# Variants of an antibody Fv against a Clostridiaceae acetyltransferase

Target, a predicted acetyltransferase from Clostridiaceae: MLRLLKPDETMMEEILRYNDAWKERGLNLVPHAAKLGSLSFGDWLKNTRDLETVAEEPFVTQEVWFLFSGDTIVGACTLRHSLNAYLLAVGGQIGYGVHPEERKNGYATYMLEKTLRYAKLKGLKKILVTCTVGNTASEKTIEKCGGIFENIMEDGENRVARYWFHLQ

Starting antibody Fv: VH: QITLKESGPTLVKPTQTLTLTCTFSGFPFNDPFILMSWIRQPPGKALEWLASILADGSEKNNPSLKSRLTVTKDTSKNQVVLTMTNMDPVDTATYYCARLNLGGDDDGGFHVWGQGTLVTVSS VL: DIQMTQSPSSLSTSVGDRVTITCRASQGISNYLAWYQQKPGKAPKLLIYAASRLNSGVASRFSGSGSGTDFTFTISSLQPEDVATYFCQQEYDFPWTFGQGTKLEIK

Predicted structure:
């Protein structure tokens, strides 16, 4: 049974375990909003909740969810409510990542579809999603969900493909 | 077990404001993917979606009725309240509370309905 | 608004017969379609969601298919308790809209 849930105090062990799964494999957790970094769980949770309604530049307001399969986190996603200059160029509005050992189970498509449907419900008219050029799995996920390719932008040494979803 | 129950007046006069309450149980209304909804059915006619409200208080209304509808929630009482202004005899219908979950494996469709309440608008 | 058109508007057939009801959307709605059964004086009951997924506790003789604009609801072998009105509903875009219904009767 799959559920997208906002983080709360009861989820501390699972969120820490999820973060550790990426760290142990030398991977940078995607989306960044789900990464604790050097913060305690309590501080991360407070910052995450505060960012739902109030953001100081250069940040925008955003929401974070974890994908549960039963009692286990198998992915995480975020929706940013607007675009600043960086997000418009390369960052995008929806980020998602699947647990390193749970890939190829359709979880990326699930999270993107549900987040797009939620964004439409909230009144957003279009959504930018980006991925690194050559990330075939992400490109297929975006295209399967109806993303329309716009162009490629440079982000340091990386090239970023930019896709739009029209929600009306 | 999730249950929904509509309550409020069964007879209103034209131009009056209708207030209906849906009292729910069996779930906390804090999940962003749950929509509590009002749907009506005039006698012998199709169902018409009126409005939905999310856990954060965001409201979506049927555009054909937008200026007449307000939906609010009171989480402490497990209630969702429909207010509909300027009632007219054409608004005579059975009014249902219904629950939609967009965020699970069973997403899609209104899985849970109240019993409905018939509201008659007559002078 | 997305118009949902059901066919036929009424149907009279025999116990054991296969029943087919169609629903057409005025634009593509992917698989965001549900089917409901409603008996007189009762709330609608969800039978099928996501175009083809059987709701828990619903008899296996009920099924749904389709994607995009054209959807089909089937009762493989009609039973006496299946006398009801059946509605489709799209949940692709607001306002969510319902078909006008198909009244099913036993000959």
């Amino acid at each position: 049974m799959l559920r997208l849930l906002k983080p709360d105090e009861t989820m501390m062990e699972e969120i820490l375990r999820y973060n550790d799964a990426w760290k142990e494999r030398g991977l940078n957790l995607v989306p960044h909003a789900a990464k604790l970094g050097s913060l305690s769980f309590g501080d991360w949770l407070k910052n995450t909740r505060d960012l739902e309604t109030v953001a100081e530049e250069p940040f925008v307001t955003q929401e974070v969810w974890f994908l549960f399969s039963g009692d286990t986190i198998v992915g995480a996603c975020t929706l940013r409510h607007s675009l600043n200059a960086y997000l418009l160029a390369v960052g995008g509005q929806i980020g998602y990542g699947v647990h390193p050992e749970e890939r190829k189970n359709g979880y990326a498509t699930y999270m993107l579809e549900k987040t797009l449907r939620y964004a439409k419900l909230k009144g957003l008219k279009k959504i930018l999603v980006t991925c690194t050029v050559g990330n075939t799995a992400s490109e297929k996920t975006i295209e399967k969900c109806g993303g329309i390719f716009e162009n490629i932008m440079e982000d340091g040494e990386n090239r970023v493909a930019r896709y739009w979803f029209h929600l009306q | 077990q999730i249950t929904l129950k509509e309550s409020g007046p069964t007879l209103v006069k034209p131009t009056q404001t209708l207030t209906l309450t849906c009292t729910f149980s069996g779930f906390p209304f804090n999940d962003p993917f749950i929509l509590m909804s009002w749907i009506r059915q005039p006698p012998g006619k199709a169902l018409e979606w009126l409005a939905s409200i999310l856990a954060d208080g965001s409201e979506k209304n049927n555009p054909s009725l937008k200026s007449r509808l307000t939906v609010t929630k009171d989480t402490s009482k497990n209630q969702v309240v429909l207010t509909m202004t300027n009632m007219d005899p054409v608004d005579t219908a059975t009014y249902y509370c219904a629950r939609l979950n967009l965020g699970g494996d069973d997403d899609g469709g209104f899985h849970v309905w109240g019993q409905g309440t018939l509201v008659t608008v007559s002078s | 608004d997305i118009q949902m058109t059901q066919s036929p508007s009424s149907l009279s057939t025999s116990v054991g017969d296969r029943v087919t009801i169609t629903c057409r959307a005025s634009q593509g709605i992917s698989n965001y379609l549900a089917w409901y059964q409603q008996k007189p004086g009762k709330a609608p009951k969800l039978l099928i969601y996501a175009a083809s997924r059987l709701n828990s506790g619903v008899a296996s003789r009920f099924s749904g298919s389709g994607s995009g604009t054209d959807f089909t609801f089937t009762i493989s072998s009609l039973q006496p308790e299946d006398v009801a009105t059946y509605f489709c509903q799209q949940e692709y875009d607001f306002p969510w809209t319902f078909g006008q219904g198909t009244k099913l009767e036993i000959k």

The site centered on a helical stretch of the target carrying Y110, K114, R117, Y118, K120, L121 and K122, flanked by strand residues L2, R3, L4, E63 and W65. This surface mixed positively charged side chains with aromatic and aliphatic ones.

All structures and binding outcomes described here came from computation rather than measurement. Antibody residues are labeled heavy or light and numbered sequentially along each chain. Each mutant was compared with the baseline, meaning the best design up to that point.

## Heavy L54V

Heavy L54, in CDR-H2, rested against target L121 and was shortened to valine. The mutant was predicted to bind much more weakly, and the change was dropped.

No reliable model of the complex emerged, so the valine's contacts were unknown. Valine is also hydrophobic, but it branches closer to the backbone and may have lacked the reach to meet the target helix.

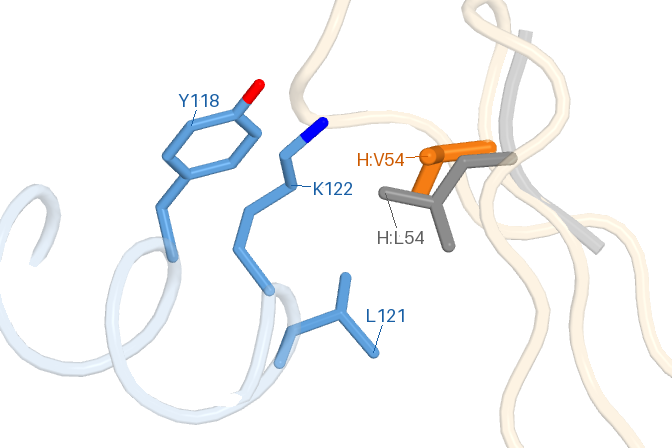
Heavy L54V beside target Y118, L121 and K122, with the old side chain in gray, the new one in orange and target residues in blue. In every panel, a dashed line is a polar contact in that particular model; the text goes by what most predictions agree on, which may be fewer bonds.

## Heavy G103F

Heavy G103, in CDR-H3, only grazed target R3 and Y110. Replacing it with phenylalanine left predicted binding about the same, so the baseline stood.

The ring lay against target L4, K114 and Y118, but the antibody shifted on the target. Heavy P32 lost contact with target W65, heavy F33 left target K114, and heavy K60 lost its hydrogen bond to the backbone of target L121. These losses probably canceled the value of the new packing.

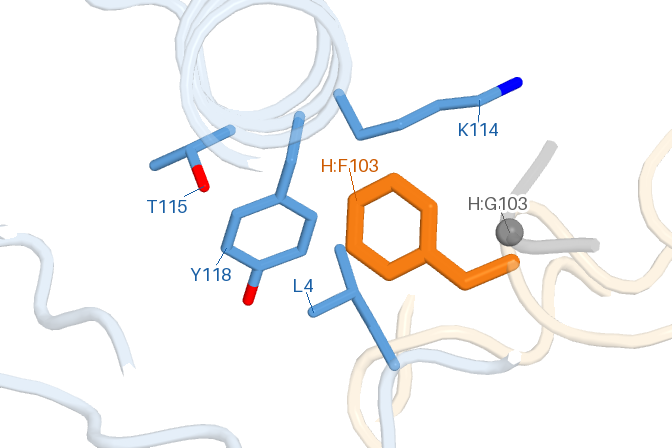
Heavy G103F with target L4, K114, T115 and Y118.

## Light E91Y

Light E91, in CDR-L3, held target R117 through both a salt bridge and a hydrogen bond from its own backbone. With tyrosine in its place, the mutant roughly matched the baseline in silico and was not carried forward.

The backbone hydrogen bond survived, while the salt bridge disappeared. Either that charge pair contributed little in this design, or tyrosine compensated in a way the contacts did not show.

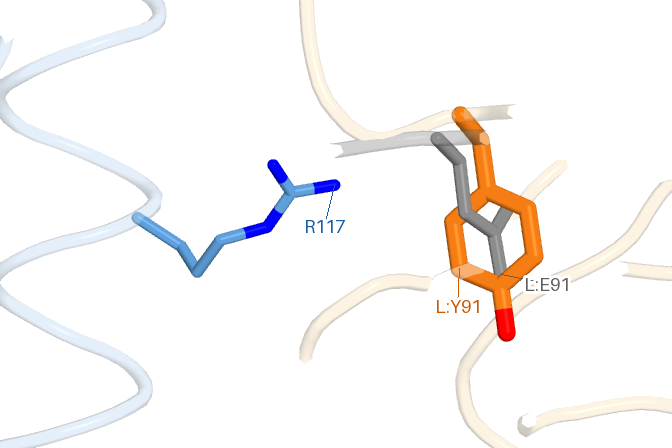
Light E91Y next to target R117.

## Heavy S58R

Arginine replaced heavy S58, a CDR-H2 residue that formed a hydrogen bond with target K122. The change was expected to hurt binding badly and was rejected.

The mutant could not be placed on the target with confidence. A plausible explanation is that a small hydrogen-bond partner suited the lysine, whereas a long, positively charged side chain crowded and repelled it.

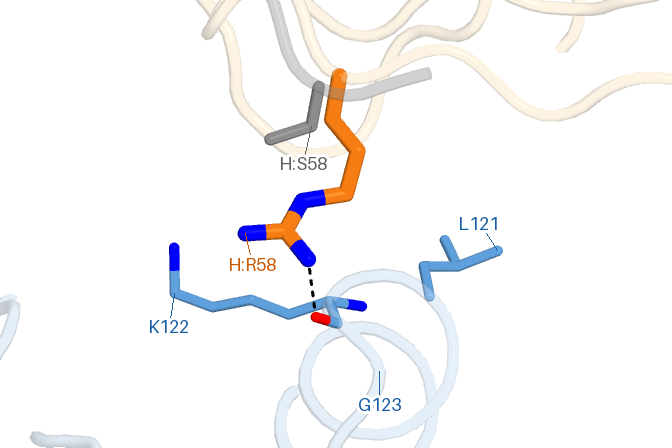
Heavy S58R with target L121, K122 and G123.

## Light E91R

Light E91, still paired with target R117, was changed to arginine. This was predicted to diminish binding sharply, and the glutamate stayed.

The modeled binding arrangement was too uncertain to read contacts from. Reversing the charge would have set one arginine against another on an already basic surface, making repulsion a likely cause. The neutral tyrosine had carried no such penalty.

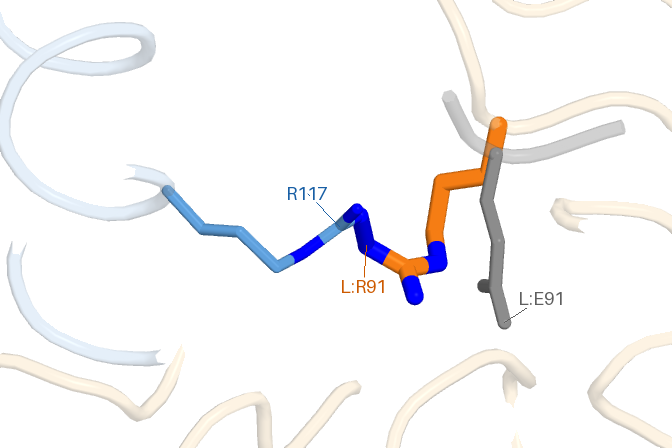
Light E91R alongside target R117.

## Heavy F33Y

Heavy F33, in CDR-H1, nestled among target L4, K114 and Y118. Changing it to tyrosine added a hydroxyl to the tip of the ring. The mutant underperformed in silico and was set aside.

There was no dependable structure to show where the tyrosine sat. The hydroxyl may have been hard to accommodate in a largely nonpolar contact, where it would need extra room and a hydrogen-bond partner to replace water.

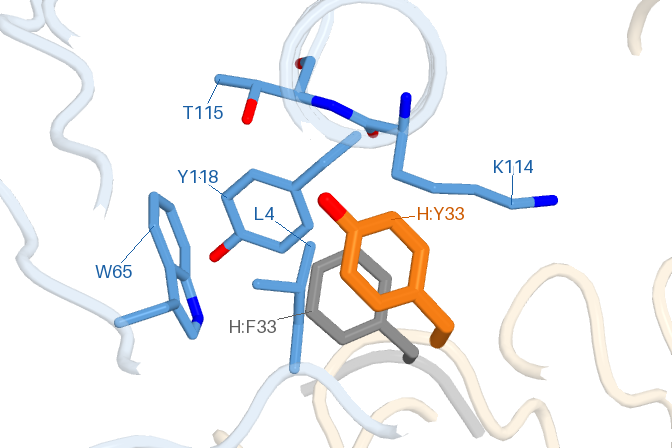
Heavy F33Y among target L4, W65, K114, T115 and Y118.

## Heavy G103D

Heavy G103, with its marginal contacts to target R3 and Y110, was changed to aspartate. The mutant was predicted to bind far more tightly and became the baseline.

Heavy D103 formed hydrogen bonds to target Y110 and the backbone of target L4, while its own backbone bonded to target R3. Packing around target L121 also changed, with light W96 gaining contact as heavy L35 and L54 lost it. The gain probably came from the new polar network, which tied CDR-H3 to both strand and helix. The phenylalanine side chain tried earlier could not have accepted these hydrogen bonds.

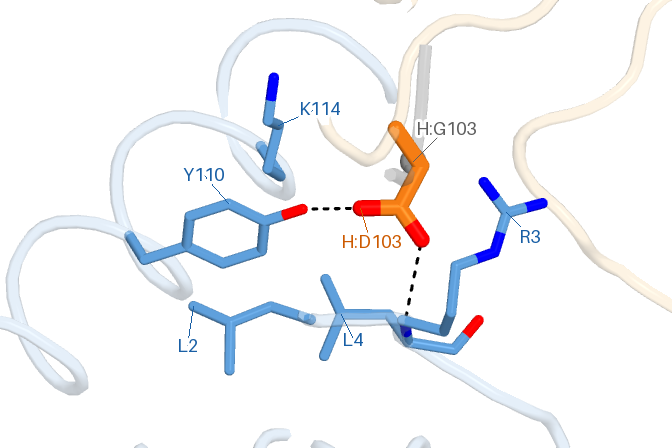
Heavy G103D with target L2, R3, L4, Y110 and K114.

## Light E91Q

In the new baseline, light E91 engaged target R117 only through a backbone hydrogen bond. It was changed to glutamine, which has a similar shape but no charge. The mutant underperformed by a wide margin in silico and was discarded.

The backbone bond remained. Elsewhere, heavy D107 gained a salt bridge to target R117, and heavy K60 stopped packing against target K122. Losing negative charge near the basic helix may have mattered, but neutral tyrosine had been tolerated in the earlier baseline. The contacts did not explain so large a drop.

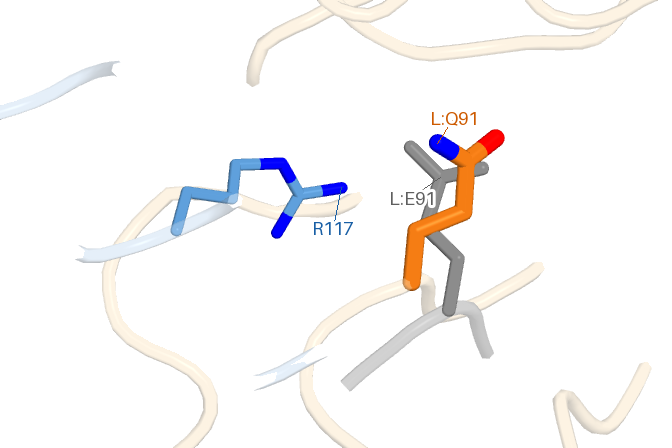
Light E91Q beside target R117.

## Light Y92W

Light Y92, in CDR-L3, only brushed target R117, K120 and Q168 in this baseline. Enlarging it to tryptophan was expected neither to help nor to hurt appreciably, and tyrosine was retained.

The tryptophan made similarly faint contact with target R117 and K120. The larger ring apparently found no additional surface to bury.

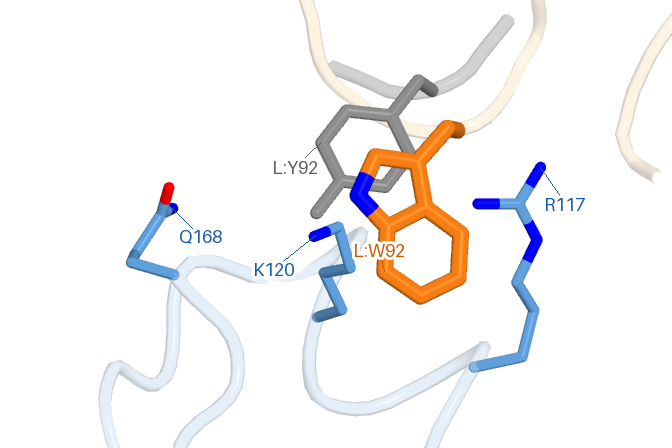
Light Y92W with target R117, K120 and Q168.

## Heavy F33Q

Glutamine replaced heavy F33, whose ring still lay against target L4, K114 and Y118. The change was predicted to diminish binding greatly and was not kept.

Modeling gave no trustworthy placement for this mutant. Together with the tyrosine result, the outcome suggested that the position favored a nonpolar ring: adding a hydroxyl was unfavorable, and a flexible amide gave up the aromatic surface altogether.

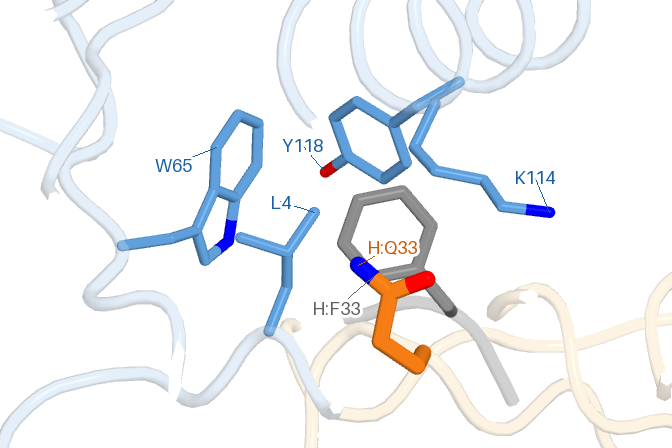
Heavy F33Q, with the mutant overlaid on the earlier design's pose, near target L4, W65, K114 and Y118.

## Heavy D107N

Heavy D107, in CDR-H3, formed a salt bridge with target K114 and was changed to asparagine. Binding was predicted to be much weaker, so the aspartate remained.

Heavy N107 still reached target K114, but through a hydrogen bond without the charge pairing. Because the two side chains are nearly the same size, the negative charge was most likely what mattered here.

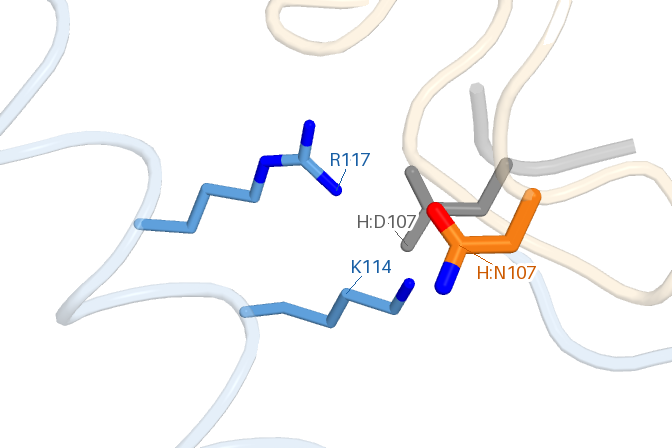
Heavy D107N with target K114 and R117.

## Heavy N30D

Heavy N30, in CDR-H1, formed a hydrogen bond with target D8 and was changed to aspartate. The mutant outperformed the baseline in silico, and the change was carried forward alongside heavy G103D.

The bond to target D8 was lost, and heavy D30 only skimmed target K6. Elsewhere, heavy L54 gained packing against target K122 as heavy K60 lost it, and heavy D103 settled against target L4. The local contacts did not account for the improvement. Longer-range attraction to the basic site, or these adjustments elsewhere, may have contributed.

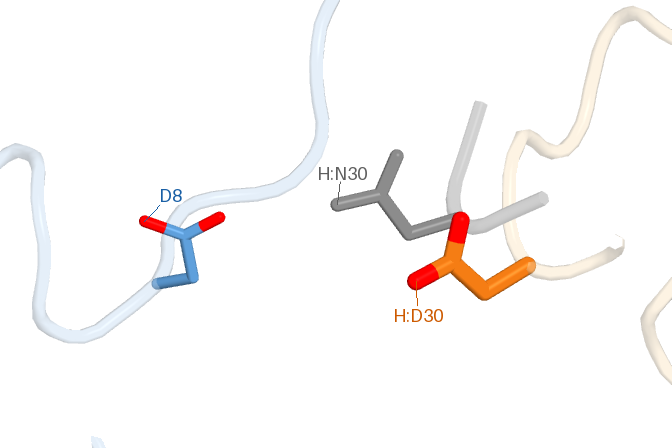
Heavy N30D near target D8.

## Heavy L54F

By this point heavy L54 lay against target Y118 and K122. Changing it to phenylalanine was predicted to boost binding substantially, and this mutant took over as the baseline.

The ring kept both contacts and also reached target L121. Heavy K60 packed against target K122 again and bonded to its backbone, while the backbone of light Y92 bonded to target R117. A close approach between the like charges of heavy D56 and target E63 disappeared. In exchange, heavy F33 lost contact with target K114, and heavy L102 with target R117.

A larger hydrophobic side chain probably covered this part of the helix more fully, a reading consistent with the poor result for the smaller valine.

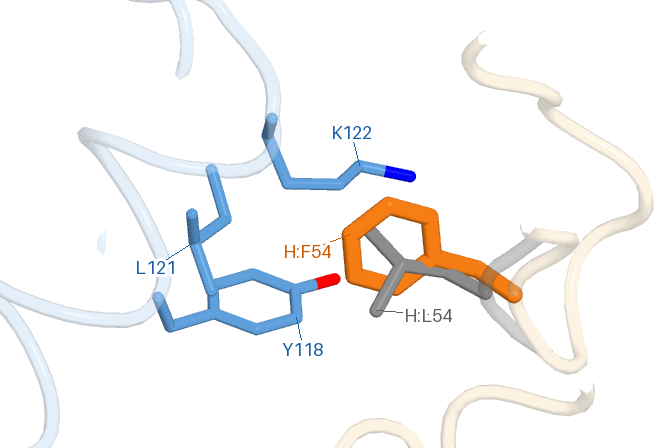
Heavy L54F with target Y118, L121 and K122.

## Light E91D

Light E91, bonded through its backbone to target R117, was shortened to aspartate. The mutant was predicted to bind about as tightly as the baseline and was not adopted.

Light D91 kept the backbone bond and added a salt bridge to target R117. Heavy D107 also gained packing and a salt bridge with that arginine, and heavy L102 met target Y118, but light Y92 lost its backbone bond to target R117. The added contacts brought no clear net gain, perhaps because pairing charges also carries the cost of stripping away their water.

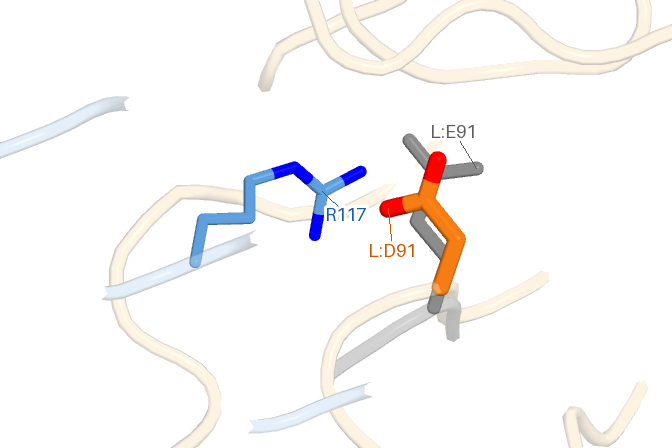
Light E91D next to target R117.

## Heavy P32G

Heavy P32, in CDR-H1, sat against target K6, W65 and Y118 and was replaced with glycine. The change was expected to hurt binding, and proline was kept.

Glycine made no consistent contact with the target, and heavy D56 again came close to the like-charged target E63. Removing the proline ring probably cost both nonpolar packing and some of the rigidity that held the loop in shape.

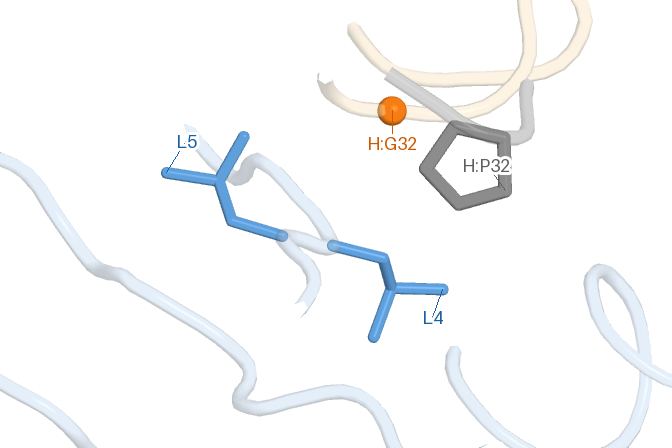
Heavy P32G, with the old antibody overlaid on the new pose, near target L4 and L5.

## Heavy N30D/L54F/G103D

The best design overall was: VH: QITLKESGPTLVKPTQTLTLTCTFSGFPFDDPFILMSWIRQPPGKALEWLASIFADGSEKNNPSLKSRLTVTKDTSKNQVVLTMTNMDPVDTATYYCARLNLDGDDDGGFHVWGQGTLVTVSS VL: DIQMTQSPSSLSTSVGDRVTITCRASQGISNYLAWYQQKPGKAPKLLIYAASRLNSGVASRFSGSGSGTDFTFTISSLQPEDVATYFCQQEYDFPWTFGQGTKLEIK

It carried heavy N30D/L54F/G103D with an unchanged light chain. It far outperformed the starting Fv in silico, and its interface was modeled with confidence.

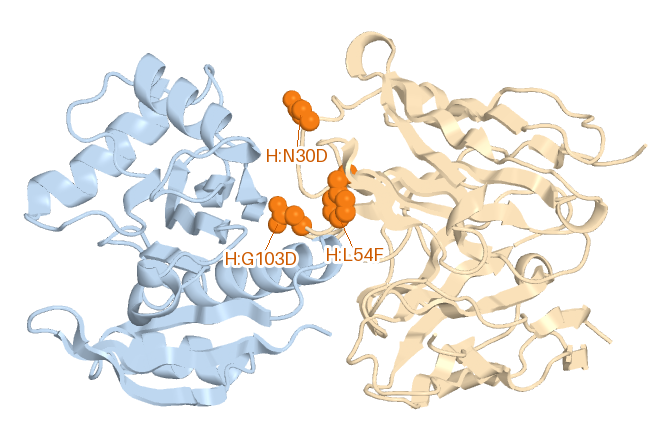
The whole final complex, with the target in pale blue, the antibody in pale orange and the heavy N30D/L54F/G103D side chains as orange spheres.

## What the predictions favored

The predictions favored nonpolar rings over the patch formed by target L4, W65, Y118 and L121. Heavy P32, F33 and F54 supplied them, while heavy L102 and light F94 and W96 added packing around target L121. Glycine at heavy 32, more polar residues at heavy 33 and valine at heavy 54 were all disfavored.

Around that patch, short acidic or polar side chains fared best. Aspartate at heavy 103 linked the backbone of target L4 with target Y110, aspartate at heavy 107 paired with target K114, and serine at heavy 58 joined heavy D56 in holding target K122. Aspartate was also preferred at heavy 30, for less clear reasons. Light 91 bonded to target R117 through its backbone and tolerated glutamate, aspartate or, in the starting design, tyrosine, although glutamine fared poorly.

On these predictions, a binder for this site should keep the ring packing and the surrounding acids, and avoid neutralizing heavy D107 or placing arginine opposite target R117 or K122. Aromatic bulk was expected to help at heavy 54, where it spanned neighboring helix residues, but offered no predicted advantage at heavy 103 or as a larger ring at light 92.